# Fitting a minibinder to a bacterial SRPBCC domain protein

A surface that mixes oily side chains, positive charges and the exposed edge of a β-strand poses several chemical problems at once. A binder has to cover the nonpolar groups while making up for the water it strips from the polar ones. The site considered here, on a bacterial SRPBCC domain-containing protein, has all three features.

Target sequence: MYQIETGIEITASPEHVWSILMDFPAYPQWNPFIRSLSGVAKPGEKLRATIQPEKRRAMTFRPRVLTATDQQELRWLGRLGFPGLFDGQHYFQLAALSNGYTRFTQGEQFSGILVGMFISSMAAATKAGFHAMNQALKNRAEANDHIGHAHDDISKEWY

Starting minibinder, 90 residues: GFDFNVNAEDDFEFVDPTEEELADAAEVEAARAAAGTPAGRERAIRLILRRILKKLYRMSAFLQGNADYNPHKDPEVLARIERIIDELLQ

The two are predicted to dock like this:
Amino acid sequence: MYQIETGIEITASPEHVWSILMDFPAYPQWNPFIRSLSGVAKPGEKLRATIQPEKRRAMTFRPRVLTATDQQELRWLGRLGFPGLFDGQHYFQLAALSNGYTRFTQGEQFSGILVGMFISSMAAATKAGFHAMNQALKNRAEANDHIGHAHDDISKEWY
Amino acid sequence: GFDFNVNAEDDFEFVDPTEEELADAAEVEAARAAAGTPAGRERAIRLILRRILKKLYRMSAFLQGNADYNPHKDPEVLARIERIIDELLQ
Repeated sequence: MYQIETGIEITASPEHVWSILMDFPAYPQWNPFIRSLSGVAKPGEKLRATIQPEKRRAMTFRPRVLTATDQQELRWLGRLGFPGLFDGQHYFQLAALSNGYTRFTQGEQFSGILVGMFISSMAAATKAGFHAMNQALKNRAEANDHIGHAHDDISKEWY
Repeated sequence: GFDFNVNAEDDFEFVDPTEEELADAAEVEAARAAAGTPAGRERAIRLILRRILKKLYRMSAFLQGNADYNPHKDPEVLARIERIIDELLQ
């Protein structure tokens, strides 16, 4: 098994961050990596996701939800072909910090006999996409919760 | 040890498939319909694996910024795919 895991601290409550994550229809407005997401976030249900790291072409995929625990974790499983060839579990996790803000973790657990063959060519771009999404989530959550609606903060924080 | 279920579908598709990808999908569907014999089943499994491996090479290229990569036009990758399939089915 190969794992990619990223994280970011967000100065907003877990409830607020979760509300953004679960508002699937709004994904095209903010998410540079998962350009759209639809379906019902319940274990066993299929979602439909569009991944577009480049502006010209996109991939669509239909993972099955494994875990959907309010303000804690959304996890899903996608398979390419036969089970055990190339499987991926994608997860979002929130943890409350002692100051009431949020640690957001996003990762992917890859398994299957073809993973070792392809993961080295795919891993860096995948991790970059996670970082871009993490920063976009942080920007959206902090613009609405931290600075109030009276100020539209158009400045961007970059890493 | 895999369970080669010829009716298994994968969870990934490109939004705009090429003509070659559409032809691959049609060939897989025809092979599934003819998989009632051991030879037919093996042919279906090989075609499904070819389609999946081509998709993985395209996904890898896509993630690395080569949105126009077409594995159908890459003889070295096609030969490598056949070697991978032979190893998987030993």

Every structure and every effect on binding described here comes from computation, not experiment.

In the starting model, a short binder strand at positions 12 to 14 and its flanking residues run alongside target residues A58 to R62. The binder's second helix crosses a hydrophobic patch that includes target L80, F82, F86 and F118, and ends near the target's R56 and R57. Each mutant is built from the best design so far, called the reference, and compared with it. The starting design is the first reference.

## The strand edge and the second helix

The first mutant swaps D to P at position 11, just before the binder's strand. The aspartate forms a salt bridge with target K46, hydrogen-bonds to the backbones of target R62 and R79, and rests against G78 beside them. Predicted binding is weaker, and the reference stands. Proline still touches target R62 and R79, but the salt bridge and hydrogen bonds are gone. It has neither a charge nor a backbone NH, which probably accounts for the loss.

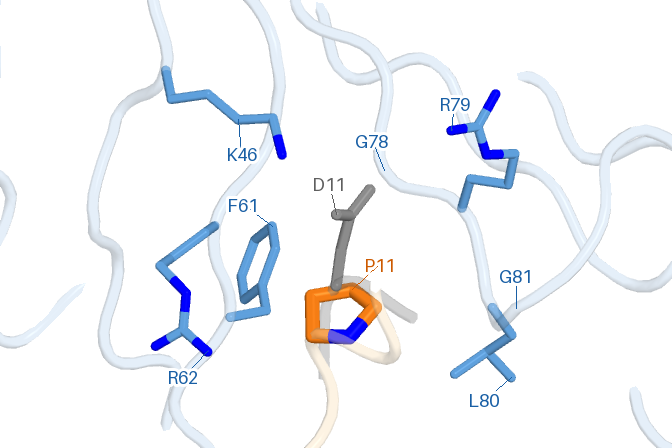
D to P at binder position 11, with the old side chain in gray, the new one in orange, and target residues including K46, R62 and R79 in blue. Each close-up shows one of several predicted models, with close polar atoms joined by dashes; the discussion ignores those that don't recur across predictions.

On the second helix, Y to F at position 57 removes the hydroxyl from a ring that lies against target F118. Predicted affinity is about the same, so tyrosine stays. Phenylalanine makes the same contact, suggesting that the hydroxyl adds little. Elsewhere, binder D10 gains a hydrogen bond to the backbone of target G81.

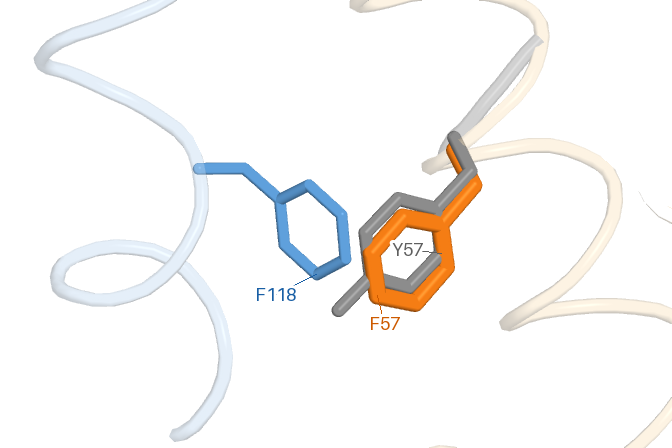
Y to F at binder position 57, beside target F118.

The swap of I to T at position 52 puts a smaller, more polar side chain where the helix meets target L80 and G81. The modelled interaction gets stronger, and this mutant becomes the reference. Threonine touches the same two residues, and binder D10 again bonds to the backbone of target G81. That bond brought no benefit in the previous mutant, so the contacts alone do not explain the gain. A compact side chain may simply fit more easily against this turn in the target.

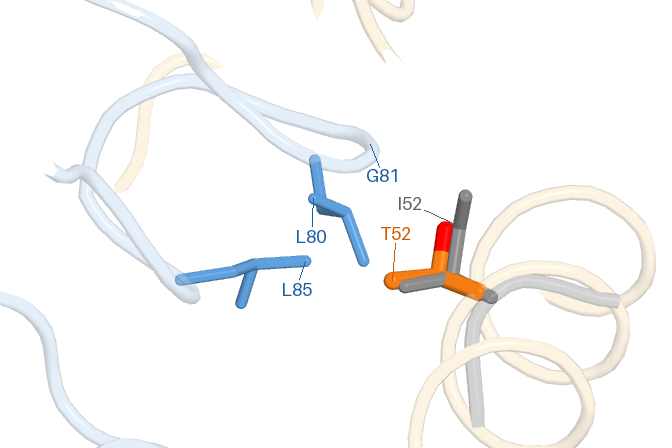
I to T at binder position 52, near target L80, G81 and L85.

## The basic loop and the F82 ring

In the loop after the second helix, D to P at position 68 replaces a residue that forms a salt bridge with target R57. Predicted binding hardly changes, and the swap is not kept. Proline makes no lasting contact with the target. The ion pair therefore seems to be worth little, as is common where water competes for both charges.

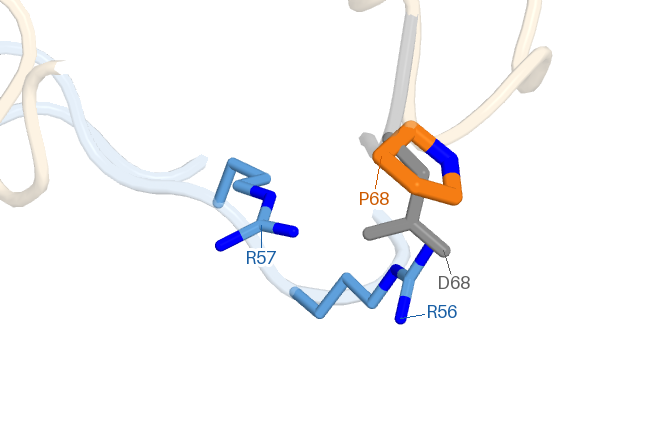
D to P at binder position 68, near target R56 and R57.

A double mutant combines I to R at position 45 with A to N at position 67. The isoleucine sits against target F82, while the alanine touches target R57 and bonds to it through its own backbone. Together the swaps leave predicted affinity essentially level, and the reference is unchanged. Arginine still contacts target F82, presumably through its hydrocarbon stem. Asparagine hydrogen-bonds to the backbones of target K55 and R57, but binder D68 loses its salt bridge. Gains and losses may cancel.

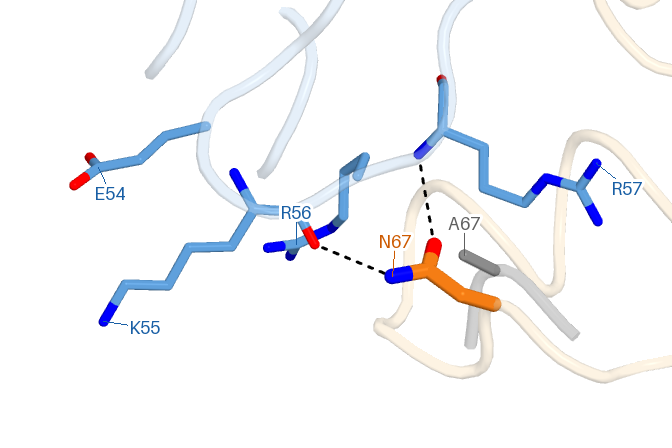
A to N at binder position 67, alongside target E54 through R57.

## The hydrophobic patch

Changing L to I at position 49 moves the branch point of a side chain that nestles against target F82 and L85. The modelled interaction is about as strong as before, so leucine remains. Isoleucine keeps both partners, although binder T52 loses touch with target G81. Either isomer appears able to cover this spot.

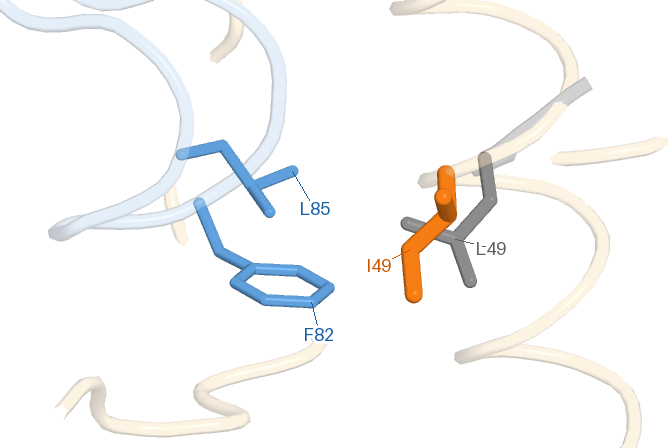
L to I at binder position 49, next to target F82 and L85.

Two helical turns along, L to W at position 56 enlarges a residue surrounded by target L80, F86, L114 and F118. The swap is predicted to destabilize the complex and is set aside. Tryptophan trades target L114 for M122 and keeps the other three, while binder F12 picks up contacts with target G78 and R79. The bulky indole probably fits this hollow less comfortably than leucine, despite the added contacts.

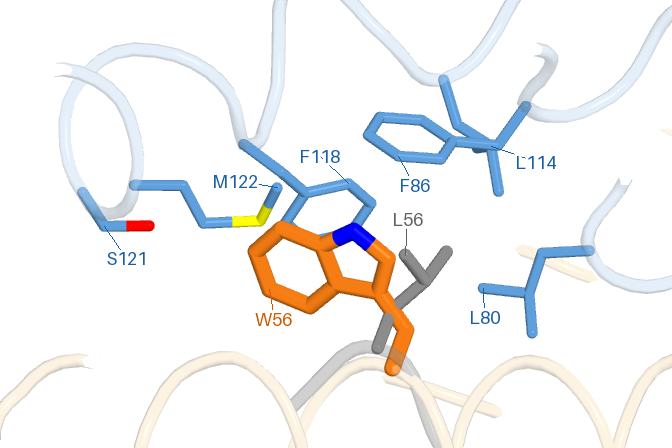
L to W at binder position 56, among target L80, F86, L114, F118 and M122.

With L to V at position 56, the side chain amid those same four target residues shrinks. Predicted affinity decreases, and leucine is retained. Valine reaches target F86 and F118 but not L80 or L114, so it likely leaves the hollow underfilled. It is also a poorer helix former. All three residues seen here are hydrophobic, which suggests that size and shape set the preference.

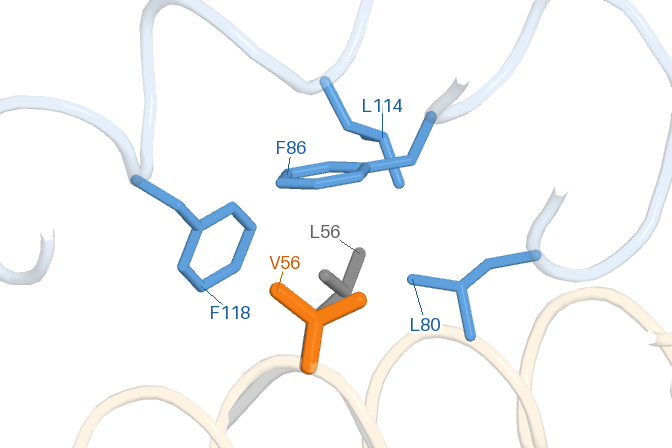
L to V at binder position 56, among target L80, F86, L114 and F118.

## The polar rim and the paired strands

The next mutant pairs Q to I at position 64 with D to T at position 68. The glutamine only grazes target S121, and the aspartate pairs with target R57. There is no clear change in predicted binding, and neither swap is adopted. Isoleucine brushes target R56 and S121, while threonine finds no regular partner. Once again the salt bridge from position 68 looks dispensable.

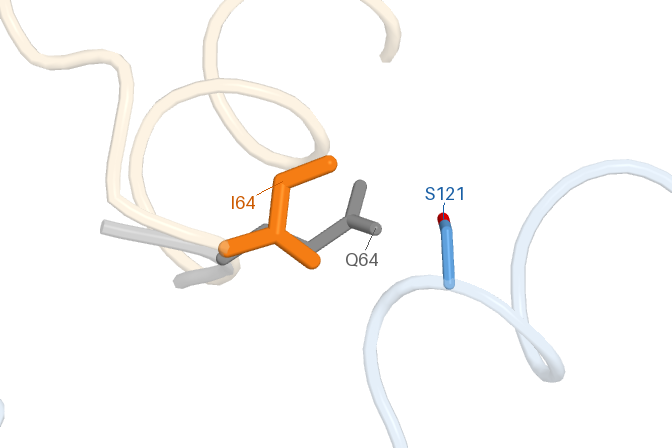
Q to I at binder position 64, near target S121.

D to K at position 11 reverses the charge of the residue that pairs with target K46 and bonds to the backbones of target R62 and R79. The modelled interaction gets weaker, so aspartate stays. Lysine preserves the backbone bond to target R62, but loses target G78 and R79 and brings a positive charge close to K46. Repulsion may contribute, though the proline mutant suggests that losing aspartate's network of bonds is costly even without it.

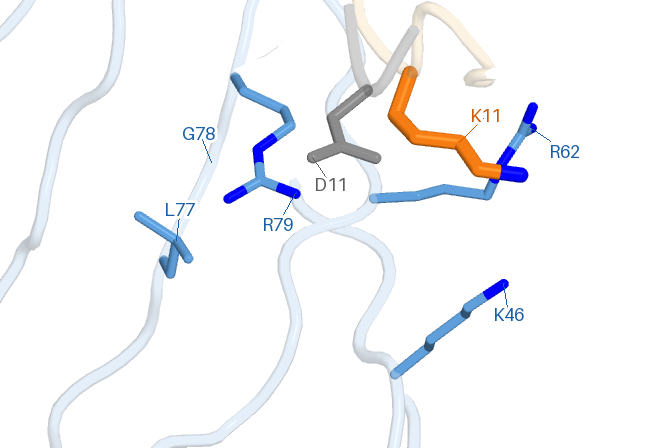
D to K at binder position 11, with target K46, R62, G78 and R79.

Within the binder's strand, E to Q at position 13 neutralizes a residue whose backbone pairs with that of target T60. Predicted affinity holds roughly steady, and the reference keeps its glutamate. Glutamine makes the same bond, as expected of an interaction that does not use the side chain. Farther away, binder F62 and L63 gain contacts with target R56 and P53, respectively.

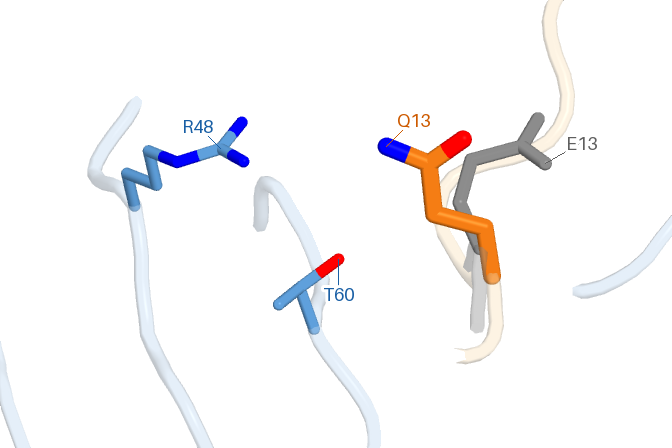
E to Q at binder position 13, near target R48 and T60.

## The binder's loops, strand and helix face

Two distant sites change together in the swaps F to I at position 2 and A to N at position 67. The phenylalanine lies on target G84, L85 and I113, and the alanine contacts target R57. Predicted affinity is higher, and both swaps pass into the reference.

Isoleucine touches target F82, L85 and I113, and the neighboring binder D3 gains a backbone bond with target P83. Asparagine again bonds to the backbones of target K55 and R57, while the backbones of binder F62 and L63 bond to target R56. Both ends of the interface may be better seated. Neither swap is tested alone, and the earlier N67 mutant also carried R45, so the credit cannot be divided.

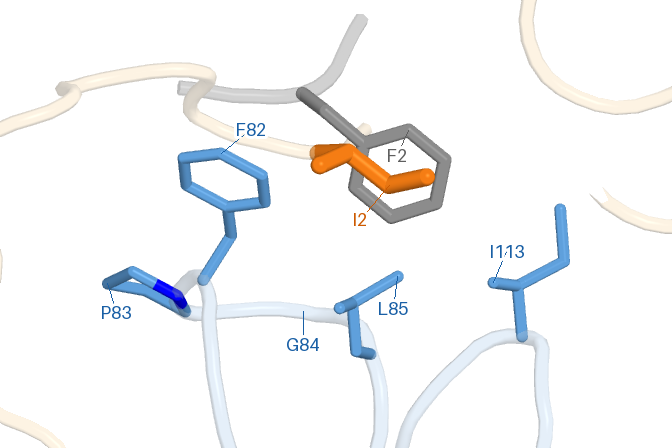
F to I at binder position 2, beside target F82 through L85 and I113.

E to S at position 13 shortens a residue that, in this reference, forms a salt bridge with target R62 as well as its backbone bond to target T60. The complex is predicted to be about equally stable, and the swap is dropped. Serine gives up the salt bridge but keeps the backbone pairing. As with glutamine, the main chain appears to matter more than the charge.

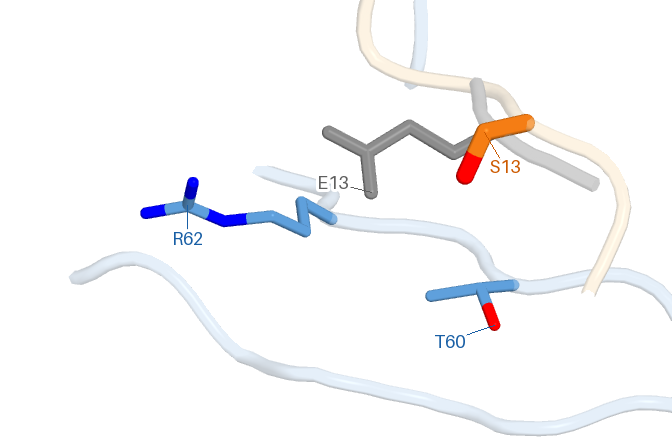
E to S at binder position 13, near target T60 and R62.

Another mutant joins N to D at position 5 with L to I at position 53. The asparagine skims target F82, whereas the leucine sits against target L114 and F118. Predicted binding is much the same, leaving the reference as it is. Aspartate remains at the fringe, and isoleucine touches the leucine's two partners only lightly. Position 53 may tolerate looser packing, unless the other swap is compensating.

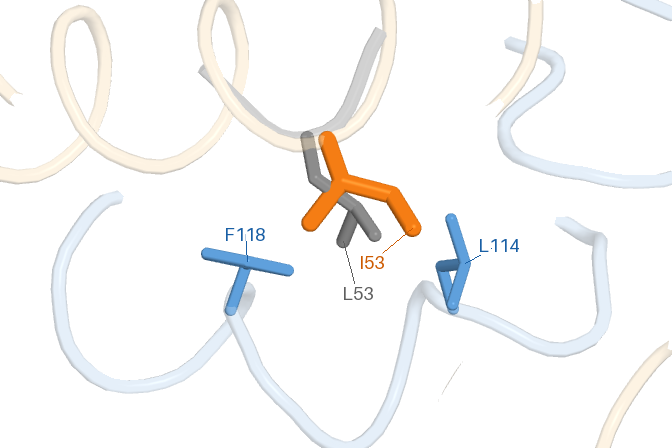
L to I at binder position 53, facing target L114 and F118.

Near the binder's N-terminus, D to N at position 3 removes the charge from a residue that rests on target P83 and shares a backbone hydrogen bond with it. The modelled interaction is neither clearly stronger nor weaker, so aspartate remains. Asparagine lacks that bond and makes only glancing contact with target F82 and P83. Binder I2 gains contact with target G84, and binder T52 loses target L85. The backbone bond does not seem essential.

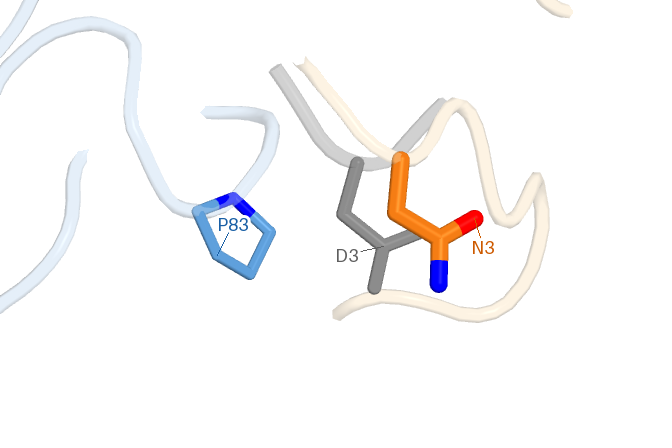
D to N at binder position 3, beside target P83.

## The end of the second helix

The swaps F to V at position 62 and G to Q at position 65 come as a pair. The phenylalanine lies against target R57 and M59, with its backbone bonded to target R56, which the glycine scarcely reaches. They are predicted to stabilize the complex, and the mutant becomes the reference.

Valine contacts target R56 and R57, glutamine lies along target R56, and binder Q64 gains a hydrogen bond to the backbone of target S121. The backbone bonds from binder positions 62 and 3 disappear. Shifting bulk from position 62 to 65 may help the helix end settle against the basic loop, although either swap could be responsible.

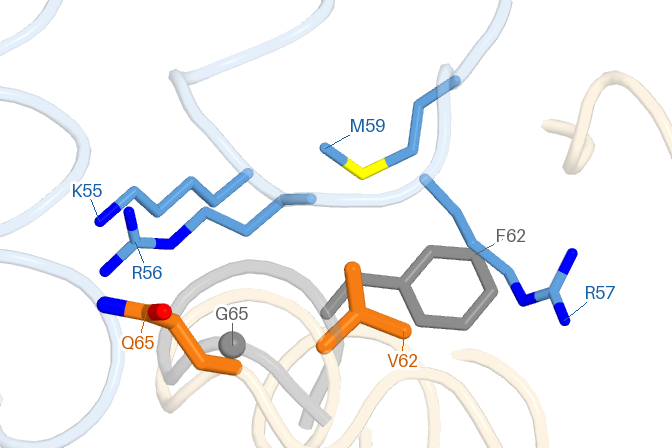
F to V at binder position 62 and G to Q at position 65, with target K55, R56, R57 and M59.

T to Q at position 52 is combined with N to Y at position 67. The threonine touches target L80 and G81, and the asparagine bonds to the backbones of target K55 and R57. Predicted affinity decreases sharply, and both swaps are discarded.

Glutamine bonds to the backbone of target L80, and tyrosine to those of target K55 and R56. However, binder D10 and Q64 lose their bonds to target G81 and S121, and binder V62 parts from target R56. One or both larger side chains may push the binder out of position, at a cost that the new hydrogen bonds do not repay.

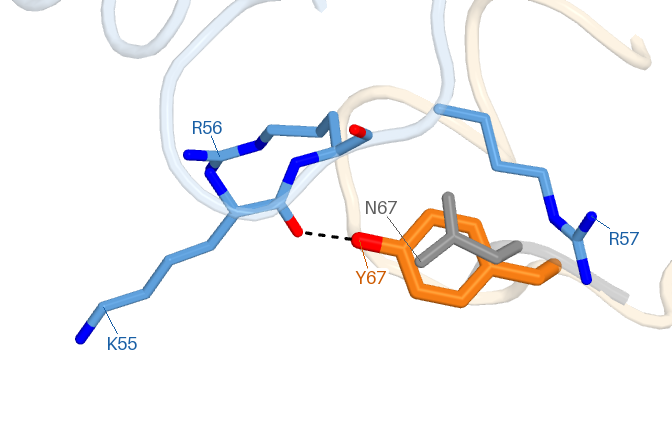
N to Y at binder position 67, near target K55, R56 and R57.

## The whole interface

The best design of the series carries I2, T52, V62, Q65 and N67. Its predicted binding is far stronger than that of the starting design, and its interface is modelled with confidence.

Final sequence: GIDFNVNAEDDFEFVDPTEEELADAAEVEAARAAAGTPAGRERAIRLILRRTLKKLYRMSAVLQQNNDYNPHKDPEVLARIERIIDELLQ

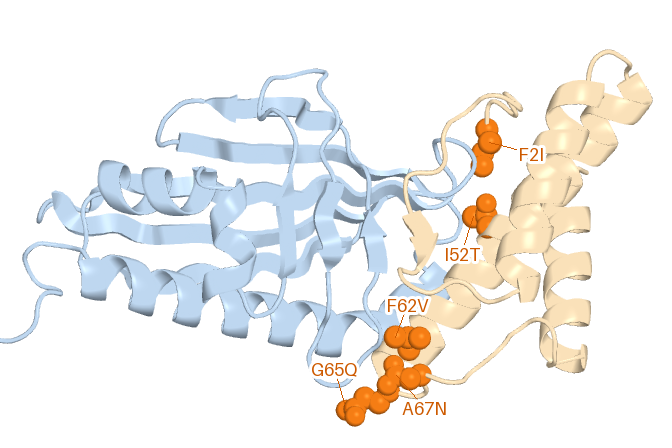
The final complex, with the target in pale blue, the binder in pale orange, and side chains that differ from the start as orange spheres.

Along the target's strand edge, the predictions favor backbone pairing anchored by aspartate at binder position 11, opposite target K46. Over the hydrophobic patch they favor leucine at position 56, supported by nonpolar residues at 49, 53 and 57, with a small threonine at 52. At the margins they favor isoleucine at 2 together with asparagine at 67, and valine at 62 together with glutamine at 65. Negative charge at positions 13 and 68 appears optional.

The predictions argue against proline or lysine at position 11, against a side chain as large as tryptophan or as short as valine at 56, and strongly against combining glutamine at 52 with tyrosine at 67.